# Mutating a minibinder against a Paenibacillus YopX family protein

The starting design is a 65-residue minibinder that meets its target, a YopX family protein from Paenibacillus, with two helices and the loop between them. All structures and outcomes here come from computer prediction, not experiment.

Target sequence: MSRPIKFRGQPIDGSGWVYGYYVYTFEIGYYSQGHTDVPPRLHYIFGDSGDYCEVKAETVGQYTGLNDRNGKEIYDRHKVKFKRFTNEYIGVVHFEKGCFVVKWESVVGSYNEKASHSVYLKDCENIEIIGDEFHFLKGEDNNA

Starting design: GLTLEEKYEKYKKEAKEQGKPIPFIFEEDIPLETAKAIYEIYKKKYGEDDIRTQNLLDTIKELEQ

Co-folded model of the target and the binder:
Amino acid sequence: MSRPIKFRGQPIDGSGWVYGYYVYTFEIGYYSQGHTDVPPRLHYIFGDSGDYCEVKAETVGQYTGLNDRNGKEIYDRHKVKFKRFTNEYIGVVHFEKGCFVVKWESVVGSYNEKASHSVYLKDCENIEIIGDEFHFLKGEDNNA
Amino acid sequence: GLTLEEKYEKYKKEAKEQGKPIPFIFEEDIPLETAKAIYEIYKKKYGEDDIRTQNLLDTIKELEQ
Repeated sequence: MSRPIKFRGQPIDGSGWVYGYYVYTFEIGYYSQGHTDVPPRLHYIFGDSGDYCEVKAETVGQYTGLNDRNGKEIYDRHKVKFKRFTNEYIGVVHFEKGCFVVKWESVVGSYNEKASHSVYLKDCENIEIIGDEFHFLKGEDNNA
Repeated sequence: GLTLEEKYEKYKKEAKEQGKPIPFIFEEDIPLETAKAIYEIYKKKYGEDDIRTQNLLDTIKELEQ
């Protein structure tokens, strides 16, 4: 049971998300600009139309193979709300040791000590995507 | 294999012969499955003989060795 090859990333020159095939390779068009030295490597997402977009490296995330309660595809670094037993939690999707997990922290004790939690994504119920770890929810930046 | 500069000169010559833009160059560290997927997209979009499509095919051949 293979997960489809899908990634997403935020364009370096805009907001929002692009989806497709992730490639980390030499800057496209570098030599056409007249350069003769070794190009830098950049992060790209190639869409199904063949268009490509340079994306911010830290935003690149893989499709988990699971969808949320609204049918939206869950990606690495999504912030999700989910249920376990009778409680509701908010955490961030991570890929660790071959598996997708949801991680979050809680505050314990009177000294604000933090406890870290991790559960398998596949074991989370009623998952709803509510955002991203990197605060890329500012799609309404009117002062860009 | 060819160095980055040797690949660039090869594709520059081929692009000139076809009257097309110089394509980008993929390295051998692109995952094979990803290279194959992009190759199929480019074959549909630009045709089998397009230099960009051929660059992907060359990359796939290198990865399969």

In binder helix 1, L4 rests against target F26 and V38, and Y8 against target Y31. The binder loop, from F24 to I30, lies along target V23, T25, F26, I28 and F46, with a backbone hydrogen bond from I25 to target T25 and a salt bridge from D29 to target R41. Helix 2 sets A37, I38, I41 and Y42 against a strand surface that includes target Y21 and F46, and its K45 reaches target S49 and D51.

Each design is built from, and compared with, the best one so far, called the incumbent.

## Design 1: I38→Y

Binder I38, in helix 2, sits against target Y21 and F46. Tyrosine here is predicted to impair binding, and the starting design remains the incumbent. The variant has no reliable placement on the target; the larger, polar-tipped ring may not fit between these aromatics.

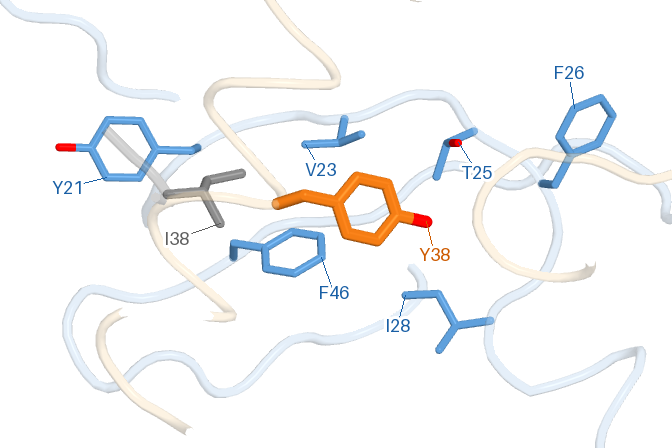
I38→Y laid onto the earlier pose near target Y21 and F46, with the old side chain gray, the new one orange and target residues blue. These views use one predicted model apiece and draw its polar contacts as dashes; the discussion ignores those that don't recur across predictions.

## Design 2: E27→D

Binder E27, in the loop, touches target F26. Shortening it to aspartate is predicted to improve binding, and the mutation is kept. D27 contacts target T25, F26 and R41, forming a backbone hydrogen bond to T25 and a salt bridge with R41. In this pose, the shorter acid seems better placed to meet the arginine.

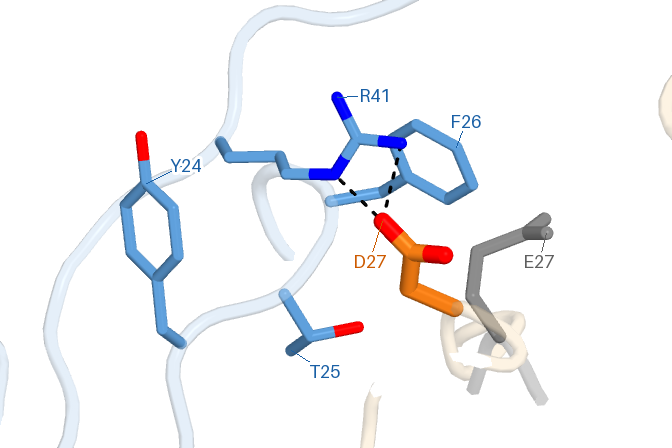
E27→D with target T25, F26 and R41.

## Design 3: D27→V

Valine replaces binder D27, the acid paired with target R41. The change is predicted to be beneficial and gives a new incumbent.

V27 has no persistent contact with the target, but the binder settles differently. In helix 1, L4 gains target R41, E5 gains V38 and Y8 gains F26, while L4 leaves target P39 and binder F26 leaves target V23. Valine may act indirectly, by shaping the loop.

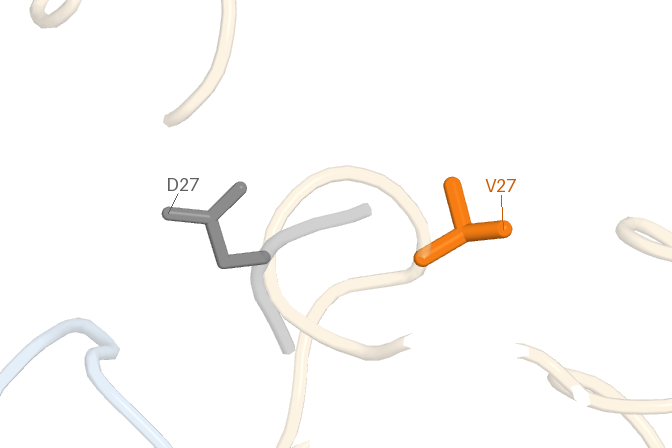
D27→V, with the old binder laid onto the new pose and no target residue close enough to draw.

## Design 4: I22→R

Binder I22 lies in the loop against target Y31. Arginine is predicted to be deleterious and is not kept. R22 still touches Y31, but binder I25 loses target F46, and Y42 and K45 lose their hydrogen bonds to the backbone of target G50 and S49. These distant losses suggest a disturbance in how the whole binder sits.

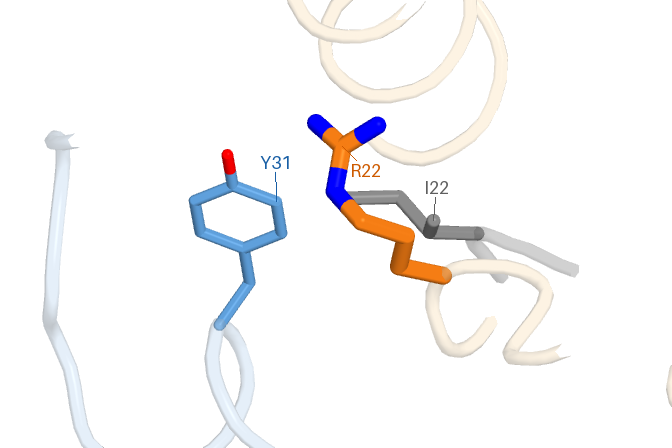
I22→R with target Y31.

## Design 5: Y42→T

In helix 2, binder Y42 covers target F46 and G50 and hydrogen-bonds to the G50 backbone. Threonine is predicted to impair binding severely, so the incumbent stands. No dependable complex emerges. Threonine is probably too short to supply either the ring's surface or its far-reaching hydroxyl.

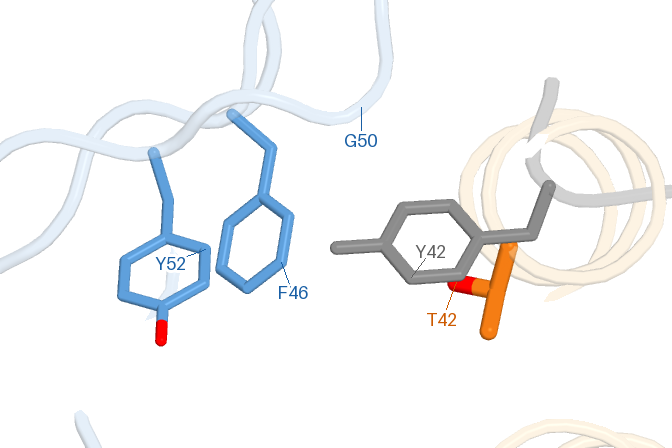
Y42→T with target F46, G50 and Y52.

## Design 6: P23→M and F24→L

Binder P23 makes no lasting target contact, while its loop neighbor F24 lies against target I28 and F46. Together, the mutations are predicted to improve binding, and both carry forward.

M23 takes over I28 and F46, and L24 only grazes target T25. Binder I22 gives up target Y31 but forms a backbone-to-backbone hydrogen bond with target G29. Binder A15 gains Y31 and K20 makes a backbone hydrogen bond to target S32, while L4 and E5 lose target R41 and V38. A flexible methionine may fill the hydrophobic patch while letting the loop lie closer, though neither mutation is tested alone.

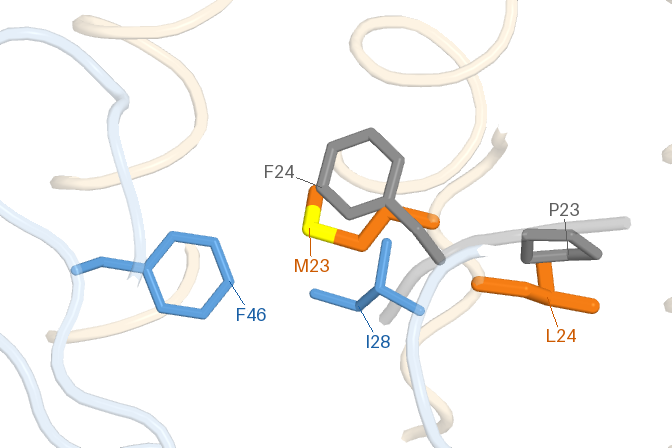
P23→M and F24→L with target I28 and F46.

## Design 7: I22→R

Binder I22 now bonds through its backbone to target G29. In this setting, arginine is predicted to be strongly deleterious and is dropped. R22 only brushes target I28 and G29, without the hydrogen bond. The branched, hydrophobic isoleucine may help hold the loop in shape.

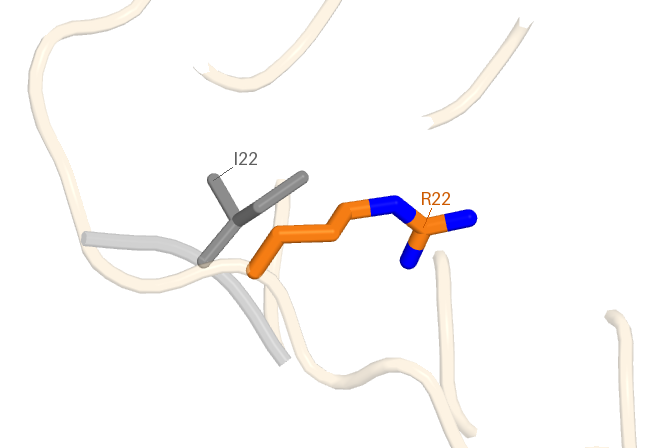
I22→R, with no target residue close enough to draw.

## Design 8: A37→V

Binder A37, in helix 2, faces target Y21. The larger valine is predicted to impair binding, and alanine stays. V37 keeps the Y21 contact, but binder T34 loses its own. The added bulk may hold the helix slightly away from the ring.

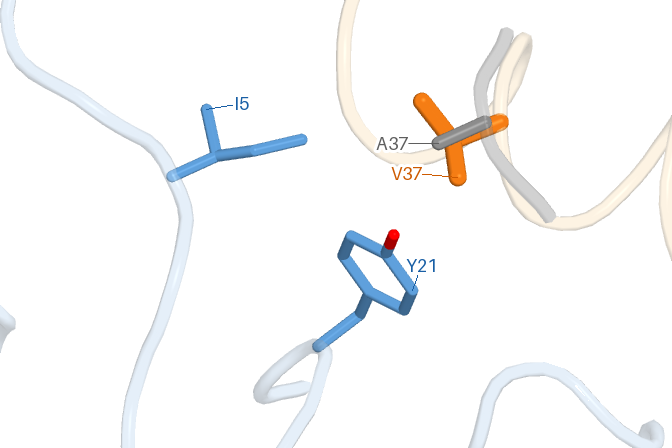
A37→V with target I5 and Y21.

## Design 9: E28→K

Binder E28, in the loop, makes glancing contact with target R41. Reversing its charge is predicted to impair binding greatly, leaving the incumbent unchanged. K28 finds no regular partner, and binder A15, I22 and I25 lose their links to target Y31, G29 and T25, respectively. Repulsion from R41 could be unsettling the loop.

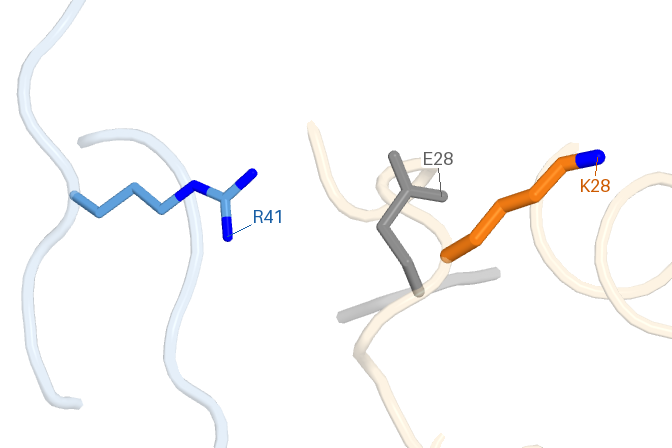
E28→K with target R41.

## Design 10: K12→E and V27→D

Binder K12, in helix 1, touches target Y31 and hydrogen-bonds to the backbone of target T36; V27 has no regular target partner. The pair is predicted to be highly deleterious, and neither mutation is kept. The binder cannot be placed with confidence. Both changes add negative charge, but this design cannot separate their effects.

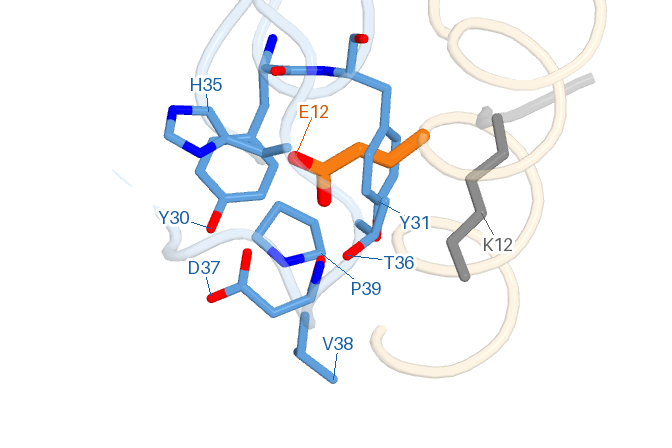
K12→E laid onto the earlier pose near target Y31, T36 and D37.

## Design 11: M23→V and I38→L

Binder M23 lies against target I28 and F46, and binder I38 against target Y21 and F46. A large loss of binding is predicted for the combination, so the incumbent holds.

L38 keeps both partners, whereas V23 only skims I28. The binder moves, and Y8, A15 and K20 lose target V38, Y31 and S32, respectively. Valine's short reach is a plausible cause, but a contribution from leucine cannot be excluded.

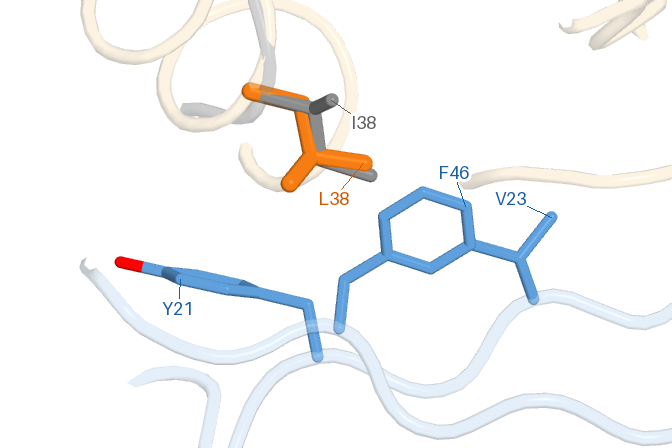
I38→L with target Y21, V23 and F46.

## Design 12: V27→D

Binder V27, which makes no consistent target contact, returns to aspartate with no other change. This is predicted to impair binding sharply, and valine stays. No credible bound arrangement appears, so this mutation alone could account for design 10. Aspartate beat glutamate in the original loop, but seems poorly suited to the loop carrying M23 and L24.

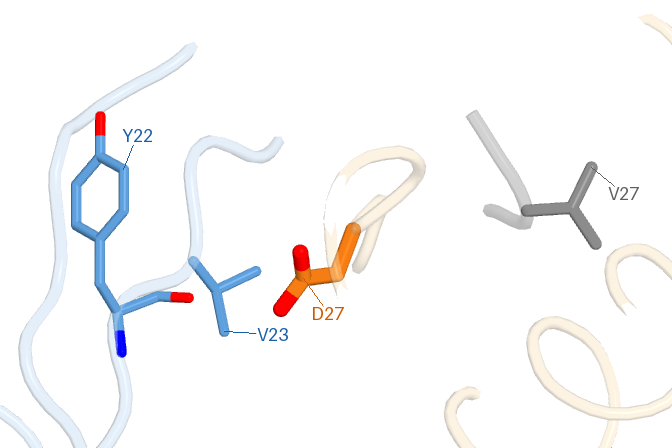
V27→D laid onto the earlier pose near target Y22 and V23.

## Design 13: P21→G

Binder P21, in the loop, lightly touches target G29 and S32. Glycine is predicted to be strongly deleterious and is discarded. G21 makes a backbone hydrogen bond to S32 and binder Y8 gains target Y31, but binder I22, I25 and T34 lose target G29, T25 and Y21, respectively. Proline's rigidity probably helps organize the loop.

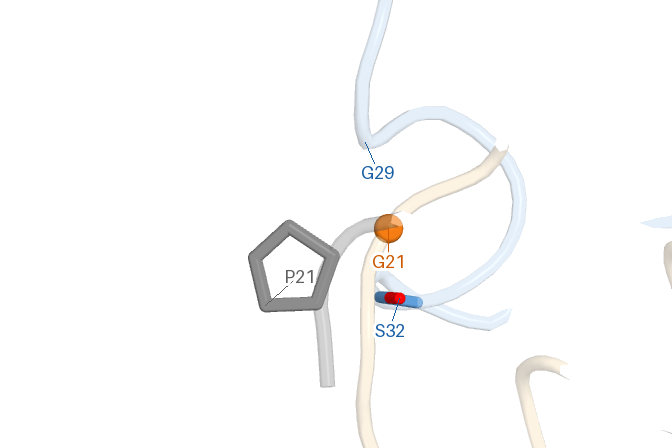
P21→G with target G29 and S32.

## Design 14: K45→R

Binder K45, in helix 2, forms a salt bridge with target D51. Arginine is predicted to improve binding, and this design becomes the incumbent.

In place of the salt bridge, R45 lies against target S49 and hydrogen-bonds to its backbone, a role that may suit the broad guanidinium group. Elsewhere, binder L4 gains target V38, P21 gains I28, and Y8 trades target F26 and V38 for Y31, which binder K12 releases.

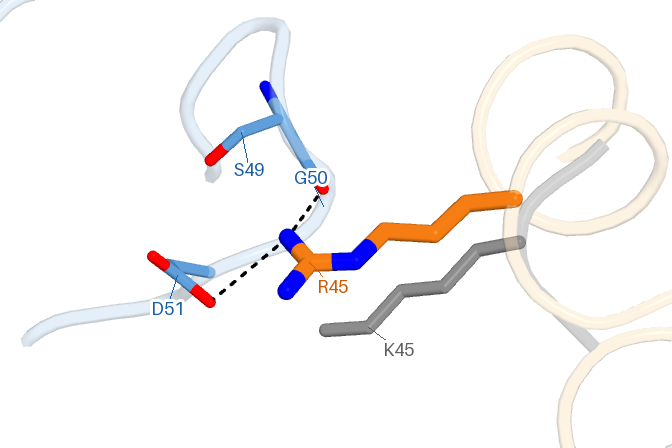
K45→R with target S49, G50 and D51.

## Design 15: V27→D

Binder V27 still has no fixed partner on the target, and aspartate now replaces it alongside R45. The predicted effect is strongly deleterious, and V27 is retained.

D27 does form a salt bridge with target R41, but the binder is displaced. Its Y8 moves from target Y31 to I28 and D37, P21 loses target I28, and I22 loses the bond to target G29. The ion pair seems to come at the expense of the wider fit.

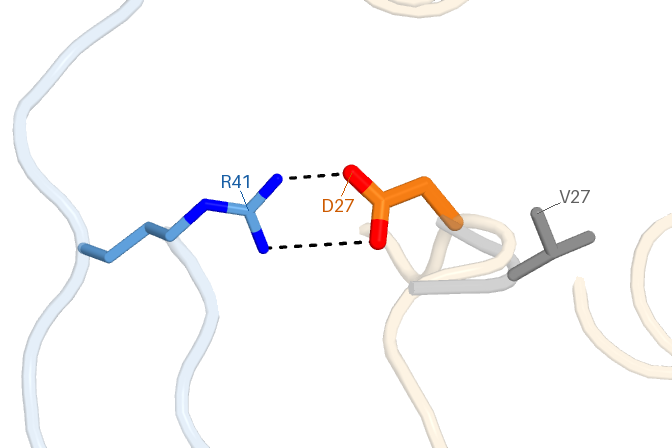
V27→D with target R41, the old binder laid onto the new pose.

## Design 16: K12→E

Binder K12 no longer holds a stable contact with the target. Glutamate alone is predicted to impair binding severely and is not adopted. The variant has no trustworthy docked position. Direct contacts do not explain this; charge or the stability of helix 1 may matter.

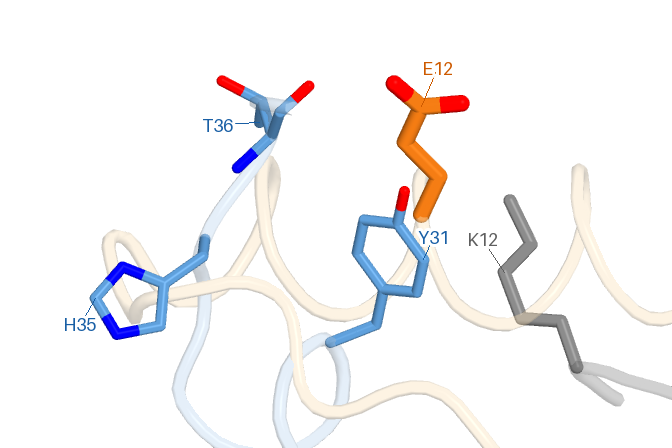
K12→E laid onto the earlier pose near target Y31, H35 and T36.

## Design 17: I22→R

Binder I22, still backbone-bonded to target G29, becomes arginine in the R45 background. Predicted binding falls steeply, and the incumbent stays.

R22 only grazes G29, and the binder repositions. Its Y8 and K12 gain target V38 and Y31, but L4 loses target F26 and V38, and P21 loses target I28. As in designs 4 and 7, arginine appears to disturb the fit around it.

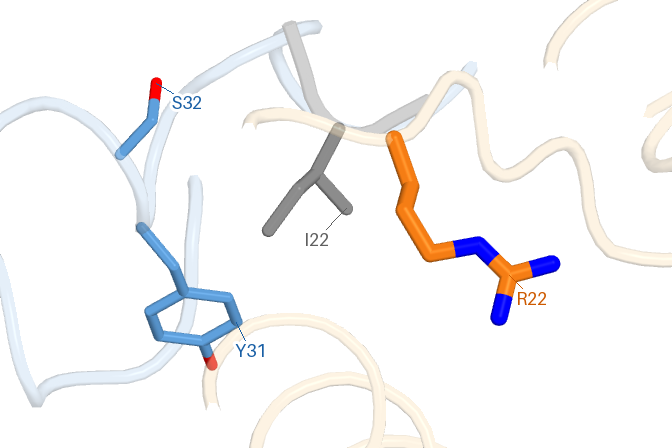
I22→R with target Y31 and S32.

## The best design

Design 14 is the best overall, carrying P23→M, F24→L, E27→V and K45→R. It is predicted to bind far better than the start, with a confidently modelled interface.

Final design: GLTLEEKYEKYKKEAKEQGKPIMLIFVEDIPLETAKAIYEIYKKRYGEDDIRTQNLLDTIKELEQ

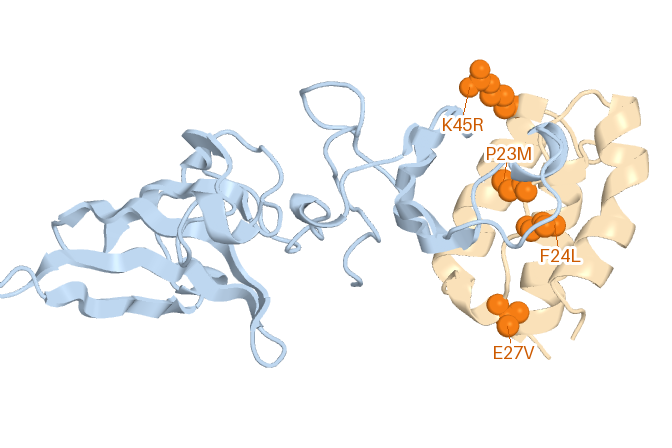
The final complex, with the target pale blue, the binder pale orange and the side chains that differ from the start as orange spheres.

## What this target wants

The predictions favor a close hydrophobic fit of helix 2 against target Y21 and F46: a small A37, an aliphatic I38 and a long aromatic Y42 that reaches the target G50 backbone. Arginine is preferred over lysine at binder position 45, beside target S49.

In the binder loop, they favor a rigid P21, a hydrophobic I22 with its backbone bonded to target G29, and a long M23, introduced with L24, over target I28 and F46. Valine is preferred at 27, and E28 is worth keeping near target R41. Binder L4, Y8 and D29 also contact target F26, Y31 and R41, respectively, but are never varied.

The predictions argue against extra bulk at binder positions 37 and 38, a short side chain at 42, glycine at 21, arginine at 22, and charge reversal at 12 or 28. They also disfavor aspartate at 27 in the final loop, where a salt bridge does not appear to make up for a disturbed fit.